The target, a DUF4469 domain-containing protein from Sphingobacterium: MAKQESLVKIRGTIGDLSFSKHRERGYEVRMKGGVDRARIMSDPNFERTRENMSEFASATQMAKVIRLQLNNLSRGVADKSFRNRLVSTVYRIQKADTVSPRGQRTFRPENSGQLKGLEINGASSLRFMFGGDLPTAYDRSSGEVTLNIPEFNPREKVTLLEGATHVQFTLAAVEQALDMDDLPRPEVQHSSYIPLIGVHQAETIQVNLPPATDKVVYILVGISTYQEANGAFYPLKNNPHNALTIVDVDLP

The starting binder, a nanobody: QVQLQESGGGLVQPGGSLRLSCAASGFDDDFALLSWVRQAPGEGREWVSSIMVLLGEIYYADSVKGRFTIARDNVKNTLYLLMDSLKSDDTAVYYCARIDILSPDGYFSWGQGTQVTVSS

Co-folded model of the target and the binder:
């Protein structure tokens, strides 16, 4: 590992300017290129920038942890901006760290509340797709998480999408992971396939987390659109409006 | 392959203004720090200003703060340095640089530079 990093580092400094075996001491010129980097990185004027670069790198690592926890849920829903928006949110959460010195501020679980409202699909939201309330409840002592889907008329409450015949709600909940060593998986439940014709009677769906967890919990609600044909349900191929939202972040 | 090309340098009187441009190609790099760095005759390279691409955060060296403005056109992938109230001390070759924030062995990609000369 160390030899490979050193070799790559040396090549990166030299190779970018086509210094492939310049006989007339081209390597000597490239080694001064490394000196220019070190000079800038140690410049006192660059101190604030260095601190923020370090915290940004940390934010990308924590954002990756969260993204991997949500990977299966986000598949087919996440837009291209999701990774970047998550990094930005985590970076903002890190700025709320009042314990660590500047340049070393980290993601502290007690500041997780800023994840509430994060849209997995930046082109759509739960509120855009469904005009009614979707109350959730969480009892930390039992671990029970519920979504109460009201009685509703889809023509009044659901954003109409060409080709859609049904919608389905998703409830998910997961204990927060802080690193890659322990990645709790979301507990997931889906509603029935709800036809867009007629009135849907109220429906409750439930997932269960470990009782009395001491971890932060994320609660997510989603809505997805389908086309029914011959008794089978098919996701809409151009599915720009499926939504998945972190609707609550519960602190222990 | 990262390619950085500076332009807009020239000769200007003290108190004058210039606008430098850096055309960037060969990367789509949300995790980059795009920077202006200068080198006066007989001196090492000195950091001037940076923008953190994803976050839009902007940083200036004390010597240029309030006089220079860094900006980026996200559509054209072009980095600018707007230089006002130029002084003789600003005379230097100005380089556009890209720093990869995520690489522990991060290397700079440099342009060829553009000359700015401030003299009466």
């Amino acid at each position: 590992m160390a030899k490979q990093e050193s070799l790559v580092k040396i090549r990166g400094t030299i190779g970018d300017l086509s210094f492939s075996k310049h006989r007339e001491r081209g390597y000597e010129v490239r080694m001064k290129g490394g000196v220019d980097r070190a000079r800038i990185m140690s410049d006192p004027n660059f101190e604030r920038t260095r601190e923020n670069m370090s915290e940004f790198a940390s934010a990308t690592q924590m954002a990756k942890v969260i993204r991997l926890q949500l990977n299966n849920l986000s598949r087919g829903v996440a837009d291209k901006s999701f990774r970047n928006r998550l990094v930005s949110t985590v970076y903002r959460i890190q700025k709320a760290d009042t314990v660590s010195p500047r340049g070393q501020r980290t993601f502290r679980p007690e500041n997780s509340g800023q994840l509430k409202g994060l849209e997995i699909n930046g082109a759509s939201s739960l509120r855009f797709m469904f005009g009614g309330d979707l109350p959730t409840a969480y009892d930390r002592s039992s671990g029970e998480v519920t979504l109460n889907i009201p009685e509703f008329n889809p023509r009044e409450k659901v954003t109409l999408l060409e080709g859609a015949t049904h919608v389905q709600f998703t409830l998910a909940a997961v204990e927060q992971a802080l690193d890659m060593d322990d990645l709790p998986r979301p507990e997931v439940q889906h509603s029935s396939y709800i036809p867009l014709i007629g009135v849907h009677q109220a429906e409750t769906i439930q997932v269960n987390l470990p009782p009395a967890t001491d971890k932060v919990v994320y609660i997510l609600v989603g809505i997805s659109t389908y086309q029914e044909a011959n008794g089978a349900f098919y996701p809409l191929k151009n599915n720009p409006h499926n939504a998945l939202t972190i609707v609550d972040v519960d602190l222990p | 392959q990262v390619q950085l090309q500076e332009s807009g340098g020239g000769l200007v009187q003290p108190g004058g203004s210039l606008r430098l441009s850096c055309a960037a190609s060969g990367f789509d790099d949300d995790f980059a720090l795009l920077s202006w760095v200068r080198q006066a005759p007989g001196e090492g390279r000195e950091w001037v200003s940076s923008i953190m691409v994803l976050l839009g955060e902007i940083y200036y060296a004390d010597s240029v703060k309030g006089r220079f403005t860094i900006a980026r056109d996200n559509v054209k992938n072009t980095l600018y340095l707007l230089m006002d109230s130029l002084k003789s001390d600003d005379t230097a070759v100005y380089y556009c640089a890209r720093i990869d924030i995520l690489s522990p062995d991060g290397y700079f990609s440099w342009g060829q530079g553009t000359q700015v000369t401030v003299s009466s």

The site is mostly helical. The target's Ile40, Phe46, Met53 and Phe56 offer nonpolar surface, accompanied by charged residues such as Asp36, Arg37, Arg83 and Lys95. The nanobody meets it with all three CDR loops and part of its framework. Numbering is sequential along each chain, without an antibody scheme.

Every verdict on binding comes from computation, as does every structure, and nothing is measured. Each mutant is compared with the parent, the best design so far.

Problem. What does L33Y/G106D, in CDR1 and CDR3, do to the starting design?

Solution. The modelled interaction gets far weaker. The parent's Leu33 rests against the target's Phe46, Thr49 and Met53, while its Gly106 grazes the target's Arg37. The mutant cannot be placed reliably. Tyrosine may be too bulky, but either edit could be responsible.

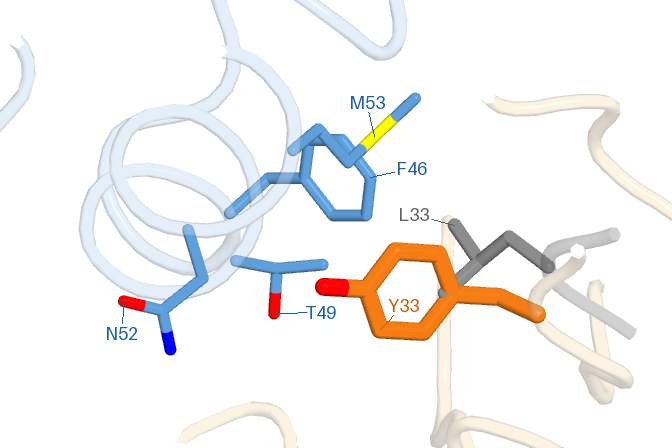
L33Y beside the target's Phe46, Thr49 and Met53, with the old side chain gray, the new one orange and target residues blue. Only one of the repeated predictions is pictured each time, with dashes for its possible hydrogen bonds; the text counts only contacts that most of the models share.

Problem. How does Y59K/Y107N, in CDR2 and CDR3, fare?

Solution. It is predicted to diminish binding greatly. The binder's Tyr59 lies along the target's Arg48, Thr49 and Asn52 and hydrogen-bonds to the last, whereas its Tyr107 has no lasting contact. No dependable pose emerges. Lysine may lose the ring's packing and repel that arginine, though its effect is not isolated.

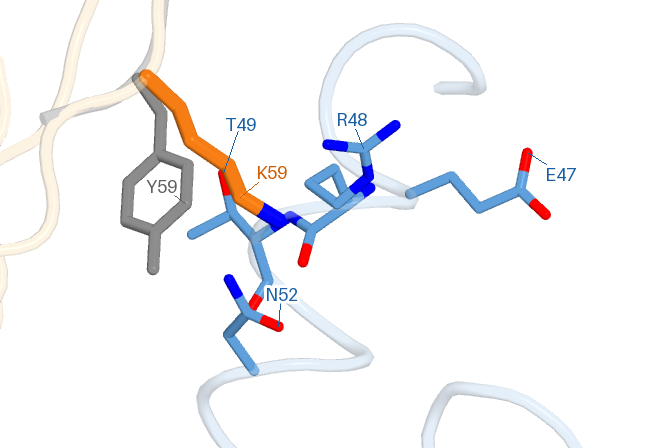
Y59K laid onto the parent's pose, near the target's Arg48, Thr49 and Asn52.

Problem. What follows from L54W alone, in CDR2?

Solution. The predicted effect is strongly negative. The binder's Leu54 fits against the target's Phe56, Asn84 and Val87, and with tryptophan there is no convincing bound arrangement. Both side chains are hydrophobic, so size or shape is the likely difficulty.

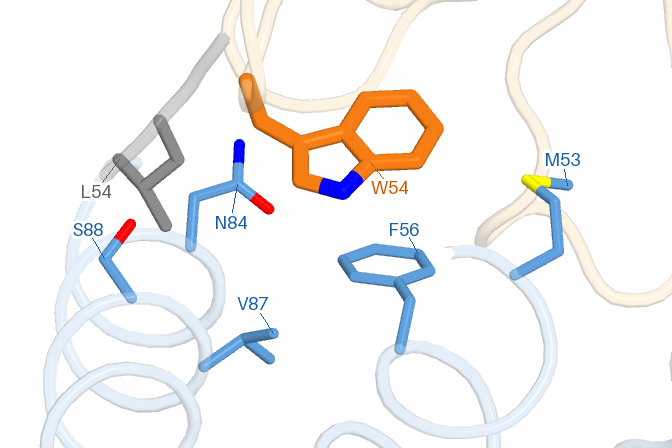
L54W among the target's Phe56, Asn84 and Val87.

Problem. Suppose CDR2 and CDR3 take Y59L/D105W: what happens?

Solution. Predicted binding falls steeply, and the mutant's placement is uncertain. Leucine cannot supply the hydrogen bond from the binder's Tyr59 to the target's Asn52. The binder's Asp105 only brushes the target's Lys9, but a large ring there could bring trouble of its own.

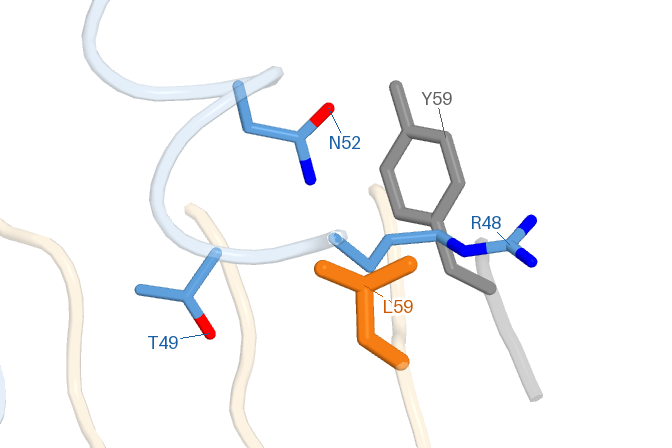
Y59L beside the target's Arg48, Thr49 and Asn52.

Problem. What comes of putting glycines into CDR1 and CDR3 with D30G/Y107G?

Solution. The modelled interaction is about the same, and the parent stays. The binder's Asp30 hydrogen-bonds to the target's Asn84, whereas glycine only skims Asn84 and Phe56. Binder position 107 has no stable contact either way. That hydrogen bond appears dispensable.

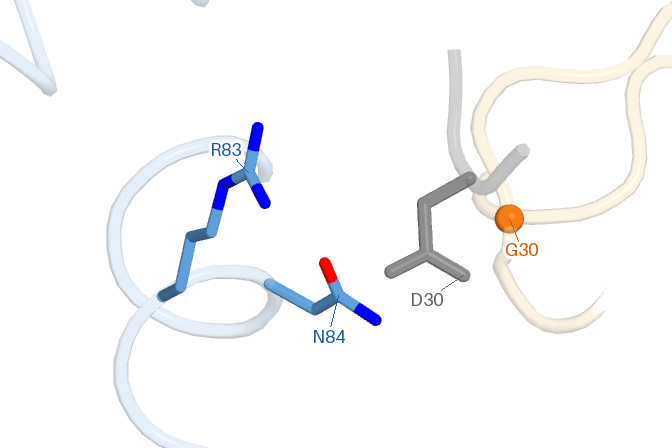
D30G near the target's Arg83 and Asn84.

Problem. Both edits in M52Y/Y59H fall in CDR2. Which way does the prediction go?

Solution. The modelled interaction becomes much weaker. In the parent, Met52 touches the target's Asn52, Met53 and Phe56, but the mutant has no trustworthy pose. A rigid ring may fit poorly in place of flexible methionine, and histidine may not substitute for the binder's Tyr59.

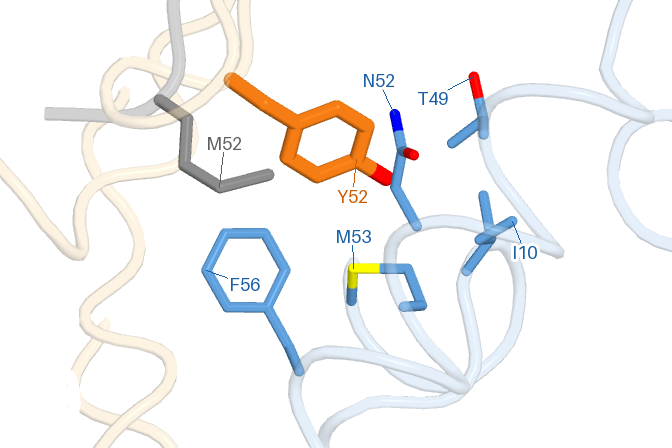
M52Y beside the target's Asn52, Met53 and Phe56.

Problem. What if F31L/F108P replaces a phenylalanine in both CDR1 and CDR3?

Solution. The predicted effect is large and negative. The binder's Phe31 leans on the target's Phe56, Thr60 and Arg83, and the binder's Phe108 on the target's Arg37 and Ile40. The mutant finds no reliable position. Lost packing could explain this, as could proline's constraint on the backbone.

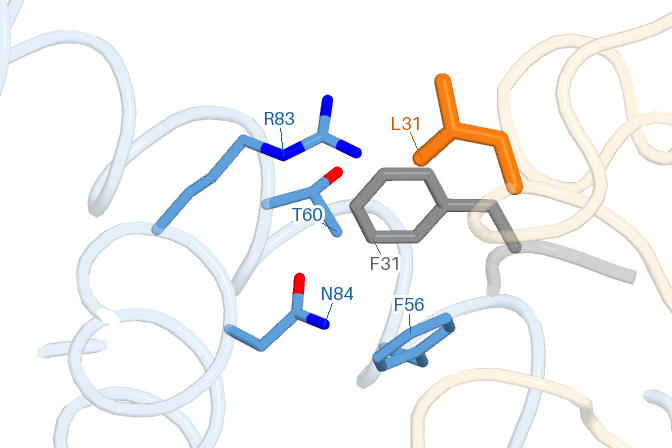
F31L near the target's Phe56, Thr60 and Arg83.

Problem. I99L moves a side-chain branch in CDR3. What is the result?

Solution. It is predicted to boost binding, and this mutant becomes the parent. Isoleucine scarcely reaches the target's Phe46 and Met53, whereas leucine settles against Met53. A better nonpolar fit plausibly outweighs the lost contact between the binder's Leu54 and the target's Val87.

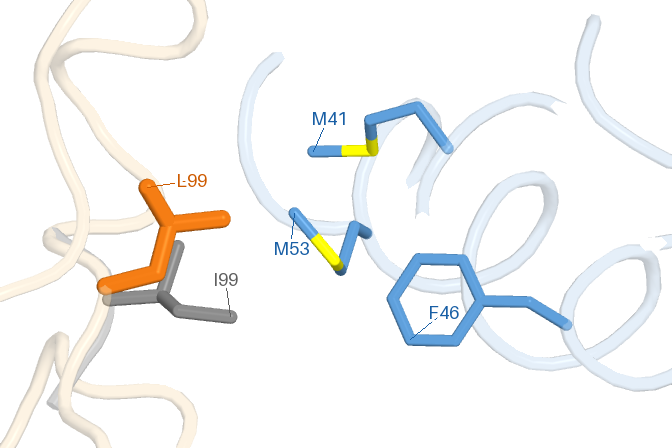
I99L beside the target's Met41, Phe46 and Met53.

Problem. How does F31D/I58T, in CDR1 and CDR2, compare with this parent?

Solution. The modelled interaction gets stronger, and both edits are carried forward. The binder's Asp31 gives up the ring's contact with the target's Thr60, but still touches Phe56 and now forms a salt bridge with Arg83. Binder position 58 has no persistent contact before or after. Charge pairing is an attractive explanation, although the edits are not separated.

Elsewhere, the binder's Leu54 regains the target's Val87, and the binder's Leu102 adds the target's Phe56 and Ala57. The binder's Leu33 and Arg45 lose packing against the target's Met53 and Asp36, respectively.

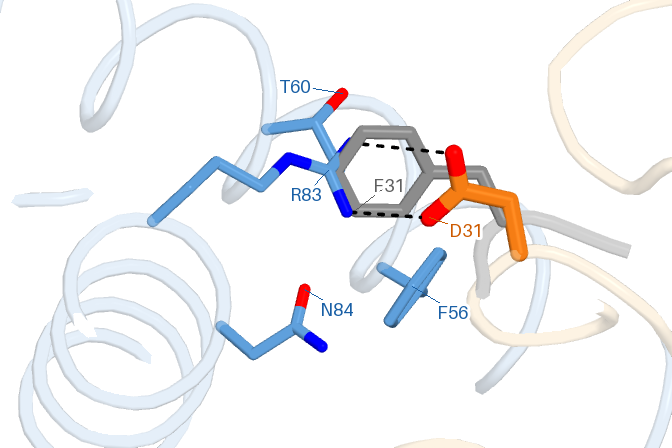
F31D near the target's Phe56, Thr60 and Arg83.

Problem. What does P104I do in CDR3?

Solution. It sharply diminishes predicted binding. The backbone of the binder's Pro104 hydrogen-bonds to the target's Arg37. With isoleucine that bond disappears, the pose shifts, and the residue merely grazes the target's Lys21. The binder's Leu33 recovers the target's Met53, apparently too little compensation.

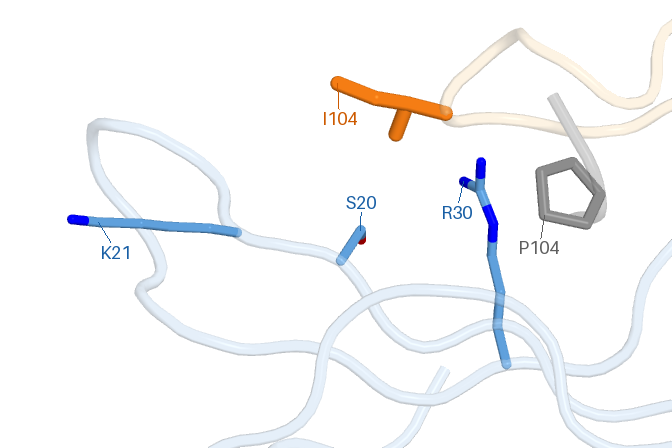
P104I, with the parent laid onto the new pose, near the target's Ser20, Lys21 and Arg30.

Problem. And what of P104E, at the same position?

Solution. Predicted binding is essentially unchanged, so the parent remains. The bond to the target's Arg37 is again lost, but glutamate forms salt bridges with the target's Arg11 and Arg23 and a backbone hydrogen bond with Lys21. The binder's Asp100 also engages the target's His22 and Arg25.

Against this, the binder's Glu57 loses its salt bridge to the target's Lys95, and the binder's Asp31 nears the like-charged Glu24 of the target. Gains and losses may cancel, and proline itself is evidently not required.

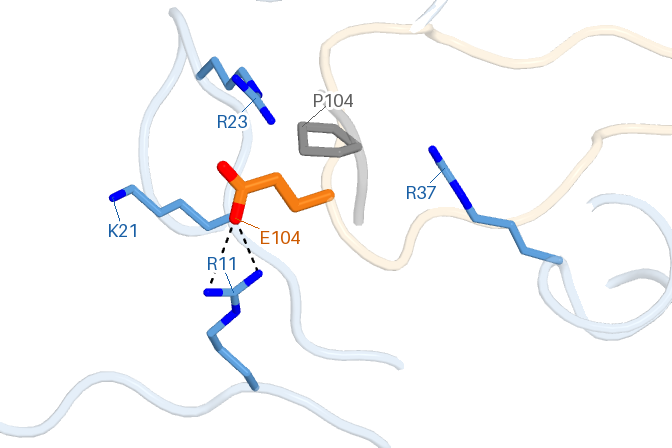
P104E with the target's Arg11, Lys21, Arg23 and Arg37.

Problem. D105S/Y107D moves a negative charge along CDR3. Does it matter?

Solution. The predicted effect is neutral, and neither edit is kept. Serine drops the aspartate's faint contacts with the target's Lys32, Gly33 and Arg37. The parent's Tyr107 by now touches the target's Gly33. Aspartate there keeps this contact, adds the target's Arg37 and hydrogen-bonds to its Gly34 backbone. These additions bring no evident net gain.

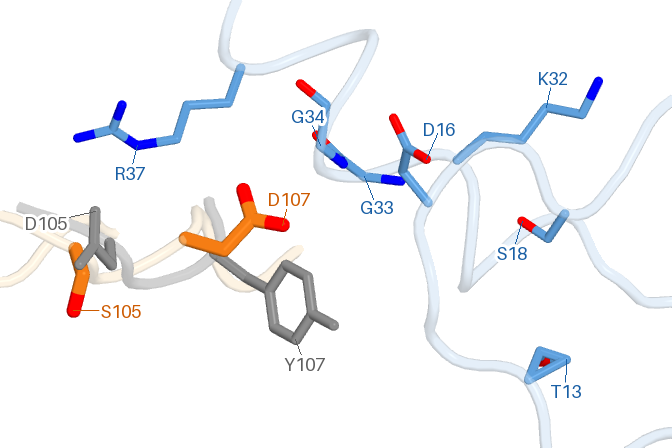
D105S/Y107D near the target's Lys32, Gly33, Gly34 and Arg37.

Problem. What happens when L33N/L102E makes two leucines polar, in CDR1 and CDR3?

Solution. The modelled interaction is far weaker, with no credible pose. The parent's Leu33 covers the target's Phe46 and Thr49, and the parent's Leu102 covers the target's Phe56, Ala57 and Thr60. Polar groups probably shed water here without finding suitable partners, though the loss cannot be assigned to one edit.

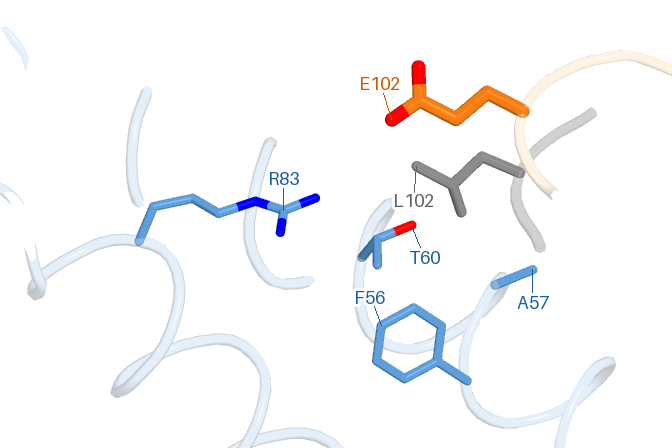
L102E laid onto the parent's pose, beside the target's Phe56, Ala57 and Thr60.

Problem. Where does L99E/F108W, within CDR3, leave the design?

Solution. Predicted binding holds level, and the parent is retained. Its Leu99 now only brushes the target's Arg37, Met41 and Met53, while glutamate makes a salt bridge to Arg37. Tryptophan keeps the phenylalanine's contacts with the target's Arg37 and Ile40 and adds Phe46. The binder's Arg98, however, approaches the target's Arg25, and repulsion may offset the gains.

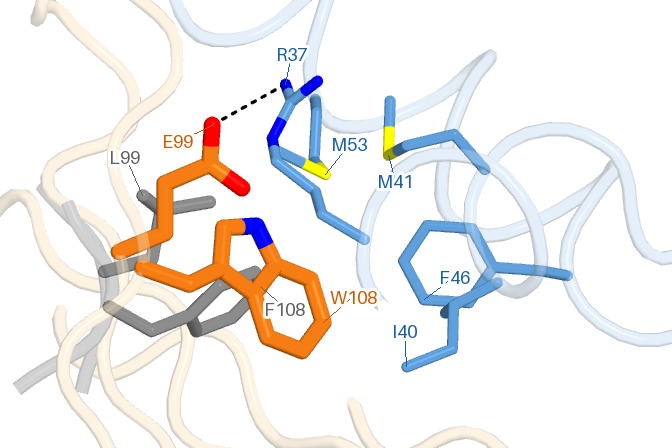
L99E/F108W among the target's Arg37, Ile40, Phe46 and Met53.

Problem. What is the effect of L55V/Y107D, in CDR2 and CDR3?

Solution. The predicted effect is positive, and both edits are kept. Valine retains the leucine's contacts with the target's Phe56 and Tyr91 but loses Ser88. Where the binder's Tyr107 rests on the target's Gly33, aspartate only skims Gly33 and Arg37. The binder's Leu33 and Arg45 regain packing against the target's Met53 and Asp36, but they also do so in the neutral L99E/F108W mutant. The contacts therefore do not clearly explain the gain.

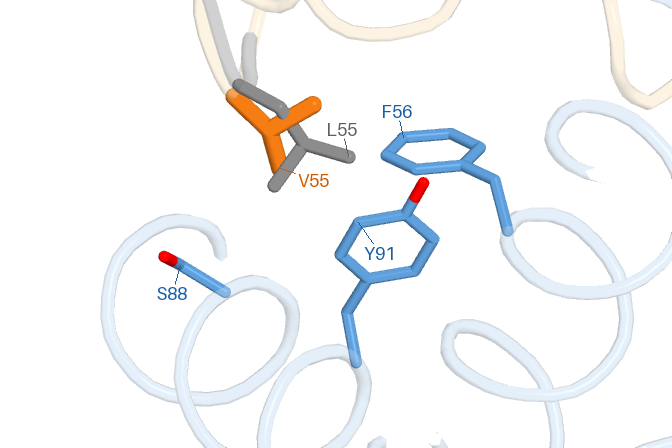
L55V beside the target's Phe56, Ser88 and Tyr91.

The best design overall carries F31D/L55V/I58T/I99L/Y107D. Its modelled interaction is far stronger than that of the starting design, and its interface is predicted with confidence.

Its sequence: QVQLQESGGGLVQPGGSLRLSCAASGFDDDDALLSWVRQAPGEGREWVSSIMVLVGETYYADSVKGRFTIARDNVKNTLYLLMDSLKSDDTAVYYCARLDILSPDGDFSWGQGTQVTVSS

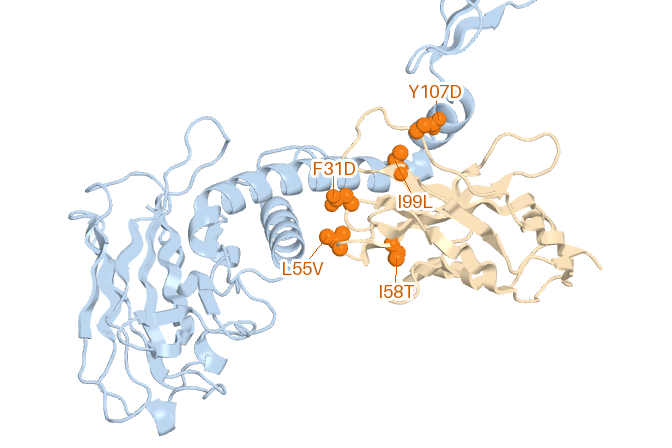
The whole final complex, with the target pale blue, the binder pale orange and side chains that differ from the start as orange spheres.

For this target, the predictions favor moderately sized hydrophobic side chains around its Phe46, Met53 and Phe56, supplied by the binder's Leu33, Met52, Leu54, Val55, Leu99, Ile101 and Leu102. The binder's Val37, Trp47, Phe108 and Trp110 cover the target's Ile40, although the framework positions are untested.

Around this core, they favor matched polar partners: the binder's Asp31, Arg45 and Glu57 pair with the target's Arg83, Asp36 and Lys95, and the CDR3 backbone hydrogen-bonds to the target's Arg37. The binder's Tyr59 seems worth keeping, since every mutant replacing it fares far worse, though always alongside another edit. Binder positions 30 and 107 appear tolerant.

The predictions argue against tryptophan at binder position 54 and isoleucine at 104. With less certainty, because the edits are paired, they also discourage large rings at 33 or 52, polar replacements for the leucines at 33 and 102, and proline at 108.